# Fitting a helical minibinder to a bacterial GAF domain-containing protein

The starting design is a 71-residue minibinder that sits against a helix of its target, a bacterial GAF domain-containing protein. All structures here, and the direction of every change in binding, are computed predictions that no measurement has confirmed.

Target sequence: MPATAPREMAASDHRAAAYESARERIDALLDSEDDWVAAMATVACELHHHFEHYDWTGFYRVVAPQLLKVGPYQGGHGCLSIPFDRGVCGAAARSGQTQLVPDVEAFPDHIACSSSTRSEIVVPVAAPDGRLLAVLDVDSDRLAAFDETDQEHLEALCQTLGEQLNTSTVTLILSRAWIGKPSRFASLRGDVRLDGWMFGRSPSTRSYLQTIGLRRGRETNRRKLQIFSKPLTAQ

Starting design: SGADRAEMELFKAQVMEFTRGMMTPEQEEGMREFLEEVWKSEELKRIYRNASPEQLAKLFQVIYDFFMANQ

Structure prediction before any mutation:
Amino acid sequence: MPATAPREMAASDHRAAAYESARERIDALLDSEDDWVAAMATVACELHHHFEHYDWTGFYRVVAPQLLKVGPYQGGHGCLSIPFDRGVCGAAARSGQTQLVPDVEAFPDHIACSSSTRSEIVVPVAAPDGRLLAVLDVDSDRLAAFDETDQEHLEALCQTLGEQLNTSTVTLILSRAWIGKPSRFASLRGDVRLDGWMFGRSPSTRSYLQTIGLRRGRETNRRKLQIFSKPLTAQ
Amino acid sequence: SGADRAEMELFKAQVMEFTRGMMTPEQEEGMREFLEEVWKSEELKRIYRNASPEQLAKLFQVIYDFFMANQ
């Protein structure tokens, strides 16, 4: 008589809905975020706290040829370094393909970074041109905790993250280039009138300059103007 | 490196076309000079060479936004 209660919904349907919720929060939190540490930490935090079976959630970053090092994560201590030729993370890095592992004890060359891990999924994070940037590693203490539902959602997320991390790389390149050529394209004070921050000629000039803190002024009929600056002391 | 210079000029022309009508002549001159400094990055060249048209539009938008925010 024990027909156990019917399953409420397929577990995959519940997880798909949870992934959609997690993705919506991640997208909102990372809007305009250009720092890779902040981005990875946010993704790891949101994923880890959306799913009870995620016992470790984190990234391993490519830091040298054939070498991963731990990045932002949630959970207990993990391995600090993983060469590409070892572990589930190494297999994902070598192949550029998701590794879905129902039982880590059956995986050749498994690295036991945590003694309680029973299953694992590792998803590559690649730039749009195919260059591997990192892997997302999720461990569970339950056997077979991950399936194609997890894989599909995590692959979509990591594709977006790879695009965002590539943009952060571009921003660093631009910052270095900016420092190298200040005199020709920085205007400065040399805007036509240092004296003439007056307004109201070009709306974009006036509004932009006031926003970045030159000083002052207002008025009048319109908001008025000036240029500047920056920052090249960034480095 | 005549081939590298030709590629740089193409890169610059594509950015200037993407941003047509969005800058003053003085800003355009500054952008061209900035792009020559940007082209010194081998990593940027790899990103540019491997980009799809959609990815190029994103790259050019990031370049434009950076330039306008920092002058």

Binder helix 2 lays Phe34 and Val38 against the target's Leu174 and Ala177, while Glu33 forms a salt bridge with the target's Arg184. Helix 3 brings Glu43 and Leu44 to the target's Ile173. On helix 4, Leu59 meets the target's Val170, Ile63 meets its Leu174, and Phe66, Phe67 and Asn70 gather at its Trp178. The binder's Gln55 and Asn50 reach a separate target loop at Pro128 and Asp129.

Each mutant is made from, and compared with, the best design so far, called the working design. Residues numbered above 71 always belong to the target.

## Along the target helix, from Ile173 to Trp178

Provided E33K/V38M is present, the binder's hold on the target is predicted to loosen greatly. The mutant has no reliable pose, so only the old contacts offer clues. Lysine puts a positive charge where Glu33 paired with the target's Arg184, and methionine may be too long for the place Val38 fills at Leu174 and Ala177. Either could be responsible.

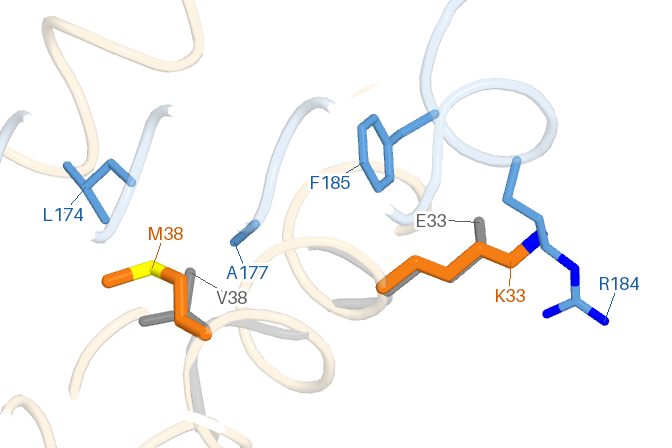
E33K/V38M beside target Leu174, Ala177, Arg184 and Phe185, with old side chains gray, new ones orange and target residues blue. The close-ups each come from a single predicted structure, whose polar contacts are dashed; some don't hold up in repeat predictions, and the text doesn't count them.

When binding is examined for F34W/E37P, the predicted result is rough parity with the working design. Trp34 keeps phenylalanine's contacts with the target's Leu174, Ala177 and Trp178, suggesting room for a larger ring. Pro37 retains Ala177 but loses Lys181, and in the shifted pose the binder's Glu43 gains a salt bridge with the target's Arg131. Neither edit is carried forward.

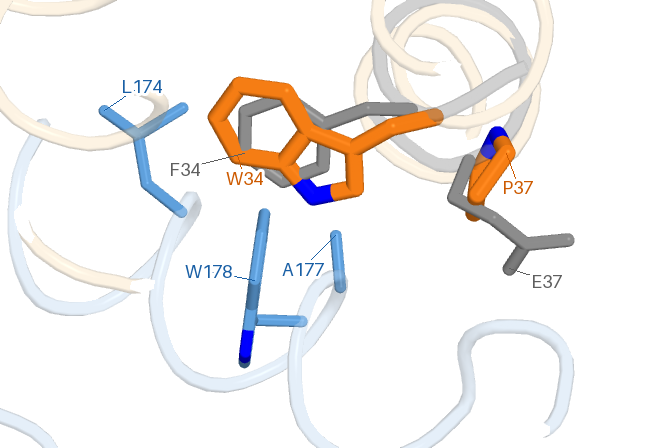
F34W/E37P with target Leu174, Ala177 and Trp178.

According to the prediction, the L44I/N70W mutant binds far worse than the working design. Leu44 rested on the target's Ile173 and Asn70 on its Trp178, but their replacements cannot be placed with confidence. Isoleucine branches closer to the backbone than leucine, and tryptophan is much bulkier than asparagine, so either may fit poorly despite being hydrophobic.

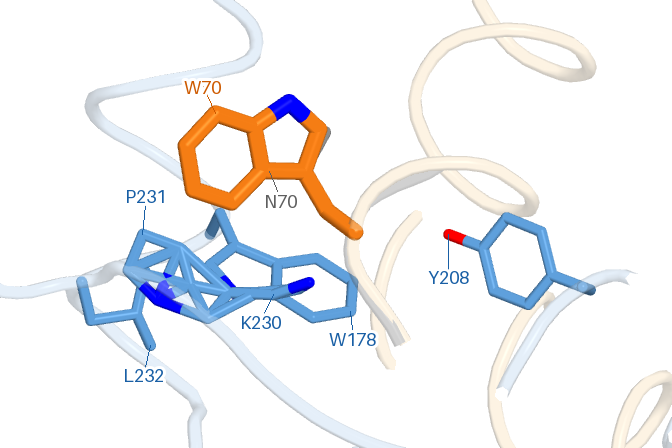
N70W laid onto the earlier pose, with target Trp178, Tyr208 and Pro231.

Due to S41I/F66Y, the modelled interaction is severely undermined. Ser41, in a binder loop, only grazed the target's Ile173, whereas Phe66 lay against Leu174, Ser175 and Trp178. No dependable pose emerges. One possibility is that tyrosine's added hydroxyl finds neither space nor a hydrogen-bond partner, though the loop edit may also contribute.

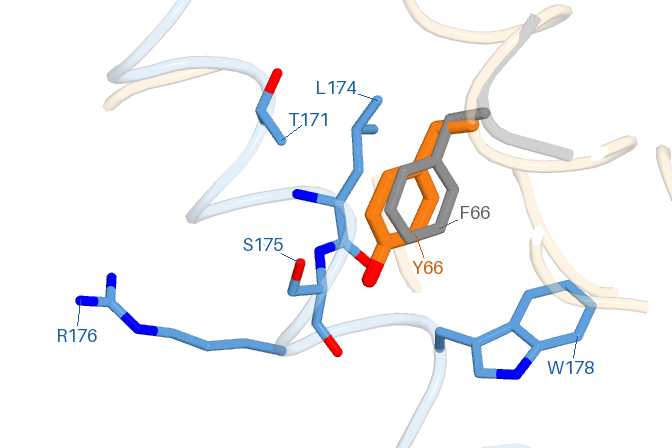
F66Y laid onto the earlier pose, with target Leu174, Ser175 and Trp178.

## Around target Thr167, Thr169 and Arg131

Against the target, E43F/V62N makes for a worse predicted binder. Glu43 lay against the target's Thr169 and Ile173, and Val62 brushed Thr167, Val170, Thr171 and Leu174. The new contacts are uncertain. Phenylalanine removes a negative charge near the target's Arg131, while asparagine may be too short to offer useful hydrogen bonds in exchange for valine's nonpolar surface.

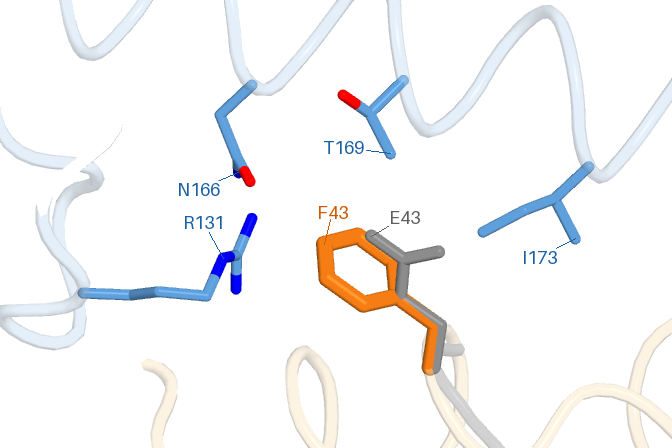
E43F laid onto the earlier pose, with target Arg131, Thr169 and Ile173.

With S41I/A69L present, the binder's hold is expected to loosen. Ser41 had only a glancing contact with the target's Ile173, Ala69 had no steady partner, and the mutant lacks a trustworthy pose, so contacts do not explain the loss. Both mutants containing S41I fare poorly, which casts suspicion on that edit without isolating it.

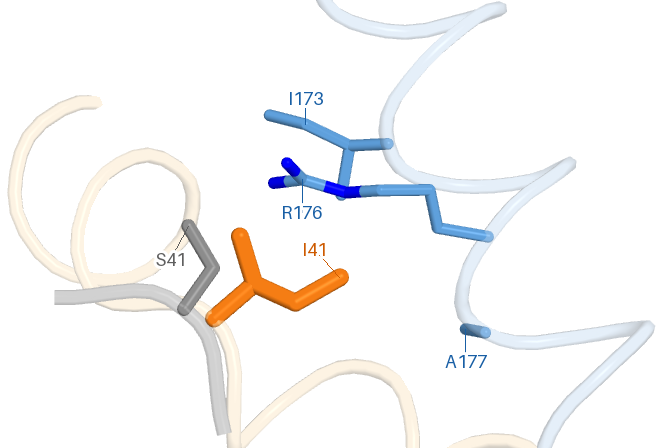
S41I with target Ile173, Arg176 and Ala177.

For R46E/V62Q, the computed result is a gain in binding over the working design. The pose shifts, and where Val62 made only light contact, Gln62 hydrogen-bonds to the target's Thr171 and the backbone of Thr167 while lying against Val170. Glutamine is one carbon longer than asparagine, which plausibly lets its amide reach these partners. Meanwhile, Arg46's faint contact with the target's Asp129 gives way to Glu46 resting on Arg131. The credit cannot be divided, and both edits enter the working design.

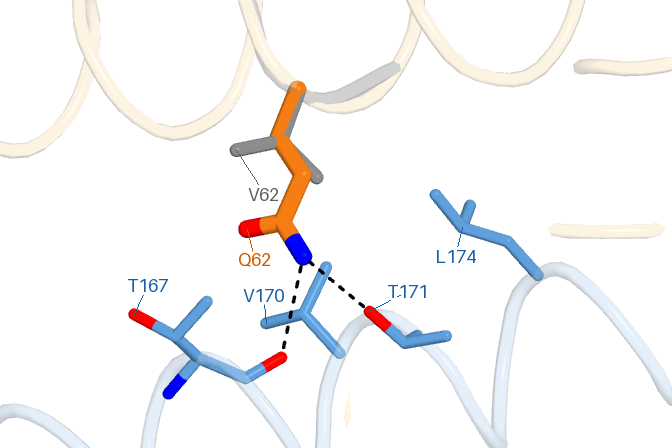
V62Q with target Thr167, Val170, Thr171 and Leu174.

## Binder helix 1 and the edges of the interface

The prediction has E7I/E17D binding about as well as the working design. Neither helix 1 position has a steady target contact before or after, which fits the lack of effect. The pose does move, and the binder's Glu43 slips off the target's Ile173 at no evident net cost. These edits are left behind.

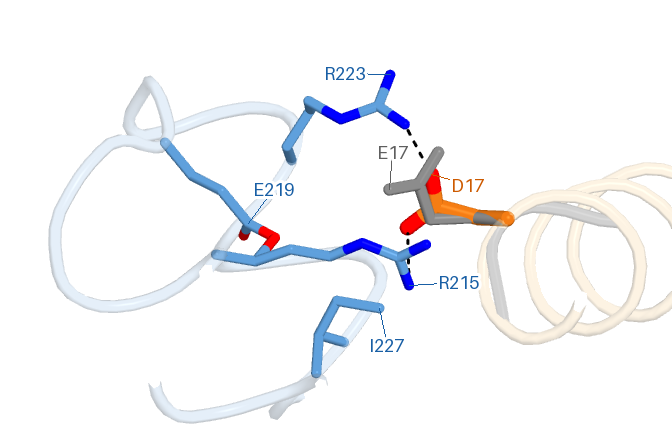
E17D with target Arg215, Glu219, Arg223 and Ile227.

Due to F18Q/M22Y/Q55K/N70S, the interaction is predicted to weaken sharply. Gln55 touched the target's Pro128 and Asn70 its Trp178, and there is no reliable pose to show what replaces these contacts. Lysine adds a charge and serine shortens the reach. Phe18 and Met22 had no steady target contact, but such hydrophobic residues can support a binder's own fold, so the damage could also be indirect.

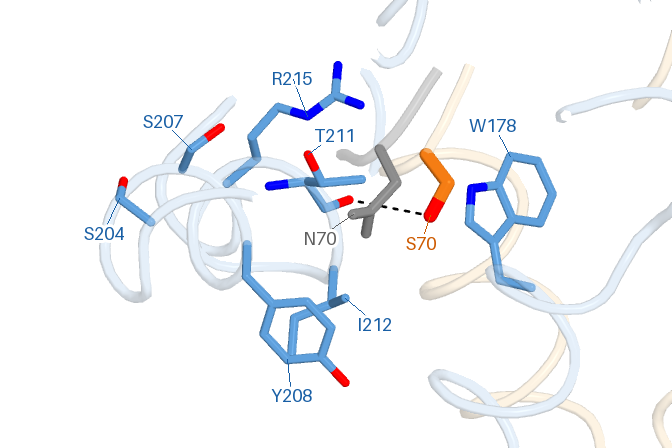
N70S with target Trp178, Ser207, Tyr208 and Thr211.

## The patch at target Val170, Ile173 and Leu174

Against the target, L44F/L56K makes for a better predicted binder. Phe44 sits on the target's Ile173 as leucine did, and the pose adjusts so that the binder's Ile47 now meets Val170. The broader ring may seat helix 3 more snugly on this nonpolar patch. Position 56 has no steady target contact as leucine or lysine, although an indirect contribution remains possible. Both edits join the working design.

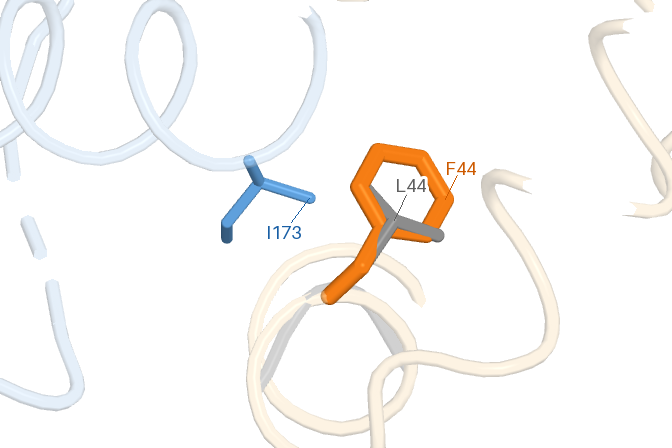
L44F with target Ile173.

Provided E43Q/F44I/Q55K/Q61I is present, the modelled hold loosens greatly. Glu43 and Phe44 both contacted the target's Ile173, Gln55 had gained a hydrogen bond to the backbone of Pro128, and Gln61 had no steady partner. The mutant cannot be confidently placed. Ile44 and Lys55 have each appeared in an earlier large loss, making them reasonable suspects, and losing Glu43's charge may add to the cost.

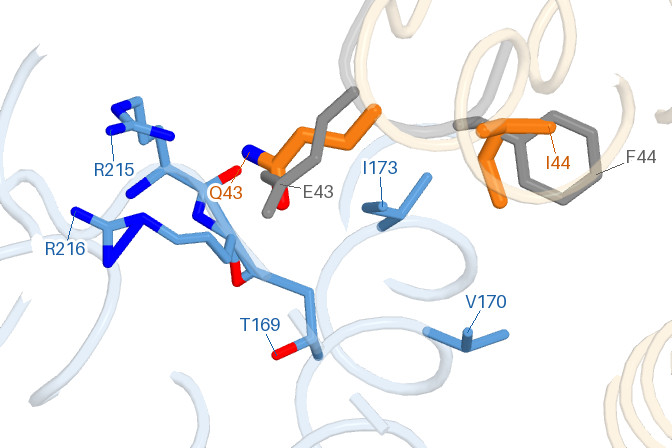
E43Q/F44I laid onto the earlier pose, with target Thr169, Val170 and Ile173.

When binding is examined for I63Y/D65L, the prediction is a large loss relative to the working design. Ile63 pressed against the target's Leu174, while Asp65 made no lasting contact. With the new pose unresolved, a plausible reading is that tyrosine is too large or too polar for isoleucine's place. Replacing a charged residue with leucine could carry its own penalty.

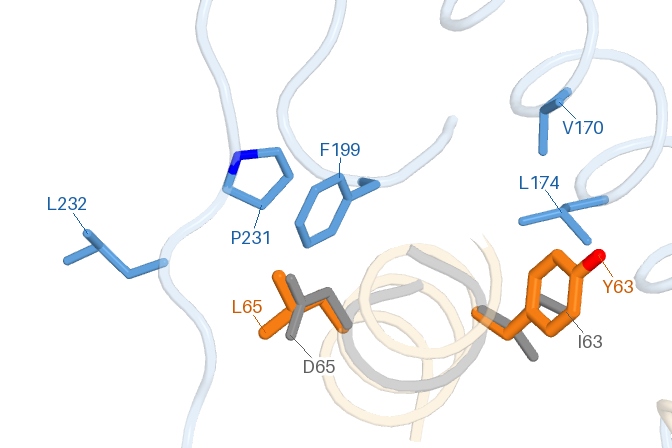
I63Y/D65L laid onto the earlier pose, with target Val170, Leu174 and Phe199.

According to the prediction, V38L/K58Q binds far worse than the working design. In a shifted pose, Leu38 still meets valine's partners, the target's Leu174 and Ala177, and Gln58 loses only a marginal contact with Arg218. These changes hardly explain so large a loss. Still, methionine and leucine at position 38 both accompany steep declines, suggesting that a compact side chain fits best there.

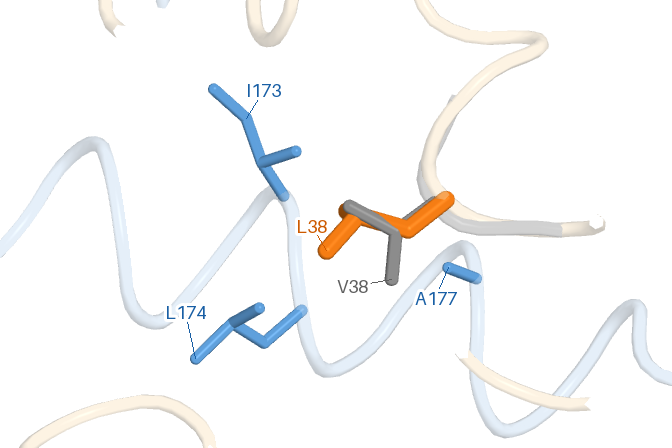
V38L with target Ile173, Leu174 and Ala177.

Due to F34K/F44T, the computed interaction is badly undermined. Phe34 spanned the target's Leu174, Ala177, Trp178 and Lys181, and Phe44 covered Ile173. No convincing pose remains once both rings are gone. Lysine brings charge to a largely nonpolar surface next to Lys181, and threonine is small and polar, so lost hydrophobic packing is the likely cause.

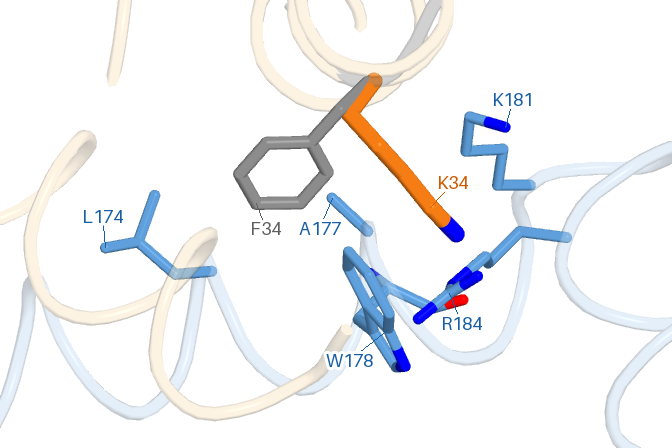
F34K laid onto the earlier pose, with target Leu174, Ala177, Trp178 and Lys181.

## The flanks at target Arg131 and Trp178

Against the target, E43R/N50K makes for a far worse binder in the prediction. The pose shifts, and Arg43 keeps the contact with the target's Ile173 and adds Thr169, but its positive charge now lies close to Arg131. Lys50 touches the target's Asp129 as asparagine did. Repulsion at position 43 is the most visible explanation, and it agrees with the losses in the other mutants that remove this glutamate.

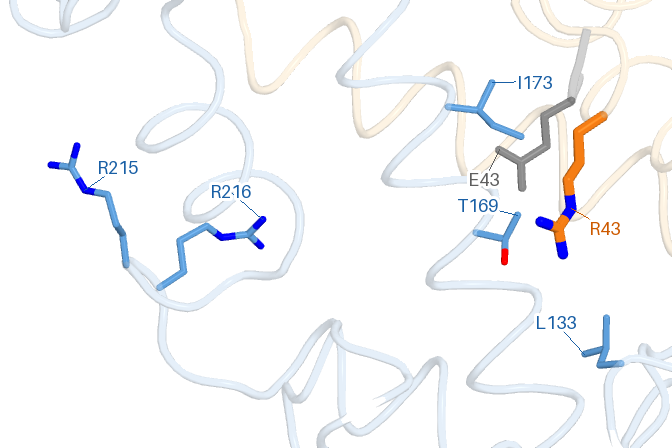
E43R with target Leu133, Thr169, Ile173, Arg215 and Arg216.

Provided R20P/G30T/L59T/F66I is present, the binder's hold is predicted to tighten. Thr30 reaches the target's Trp178 and Lys181, where glycine made no steady contact. Ile66 keeps Leu174 and Trp178 but gives up Ser175, Thr59 only skims the Val170 that leucine rested on, and position 20 stays without a steady partner. As the pose shifts, the binder's Lys58 settles against the target's Thr167 and hydrogen-bonds to it, and Asn70 gains a hydrogen bond to Trp178. The new contacts seem to outweigh the reduced packing, though no single edit can claim the gain. All four are kept.

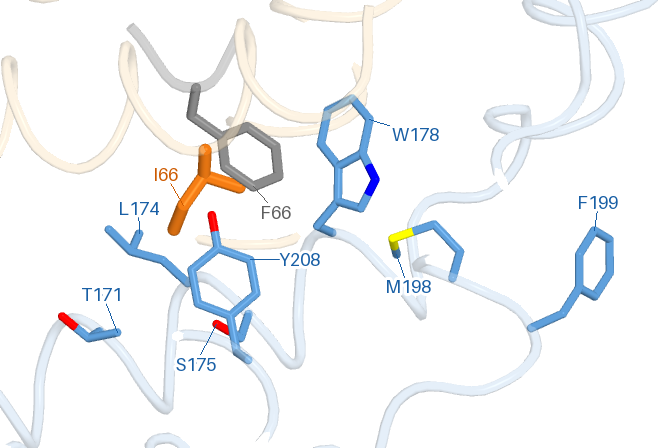
F66I with target Thr171, Leu174, Ser175 and Trp178.

## The whole interface

The best design overall carries R20P/G30T/L44F/R46E/L56K/L59T/V62Q/F66I. It is predicted to bind far better than the starting design, and its interface is modelled with confidence.

Final design: SGADRAEMELFKAQVMEFTPGMMTPEQEETMREFLEEVWKSEEFKEIYRNASPEQKAKTFQQIYDIFMANQ

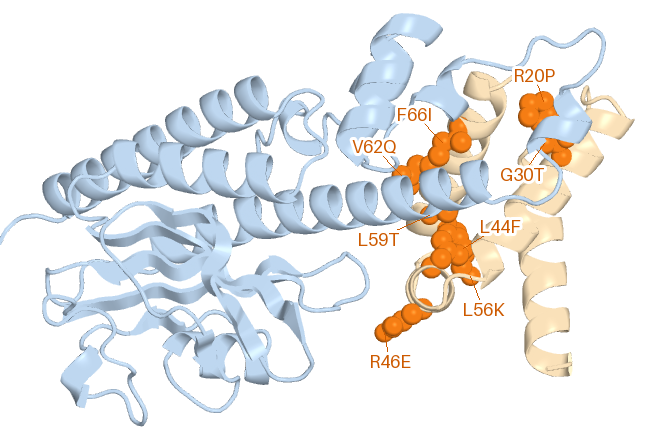
The final complex, with the target pale blue, the binder pale orange and side chains that differ from the start shown as orange spheres.

The predictions favor a binder that covers the target's Ile173, Leu174, Ala177 and Trp178 with nonpolar side chains of suitable shape. That means aromatic rings at binder positions 34 and 44, a compact valine at 38, isoleucine at 63, and isoleucine or phenylalanine at 66, next to Phe67.

Around this core, they favor polar side chains that can reach a partner: Gln62 for the target's Thr167 and Thr171, Lys58 for Thr167, Thr30 and Asn70 for Trp178, and Gln55 for Pro128. Glutamate appears to suit binder positions 43 and 46, near the target's Arg131, and position 33, which ends up hydrogen-bonded to its Ser183.

They disfavor positive charge at binder positions 33, 34, 43 and 55, larger side chains at 38, isoleucine at 41, isoleucine or threonine at 44, tyrosine at 63 or 66, and tryptophan or serine at 70. Because every mutant combines edits, each of these preferences is an inference, firmest where several mutants point the same way.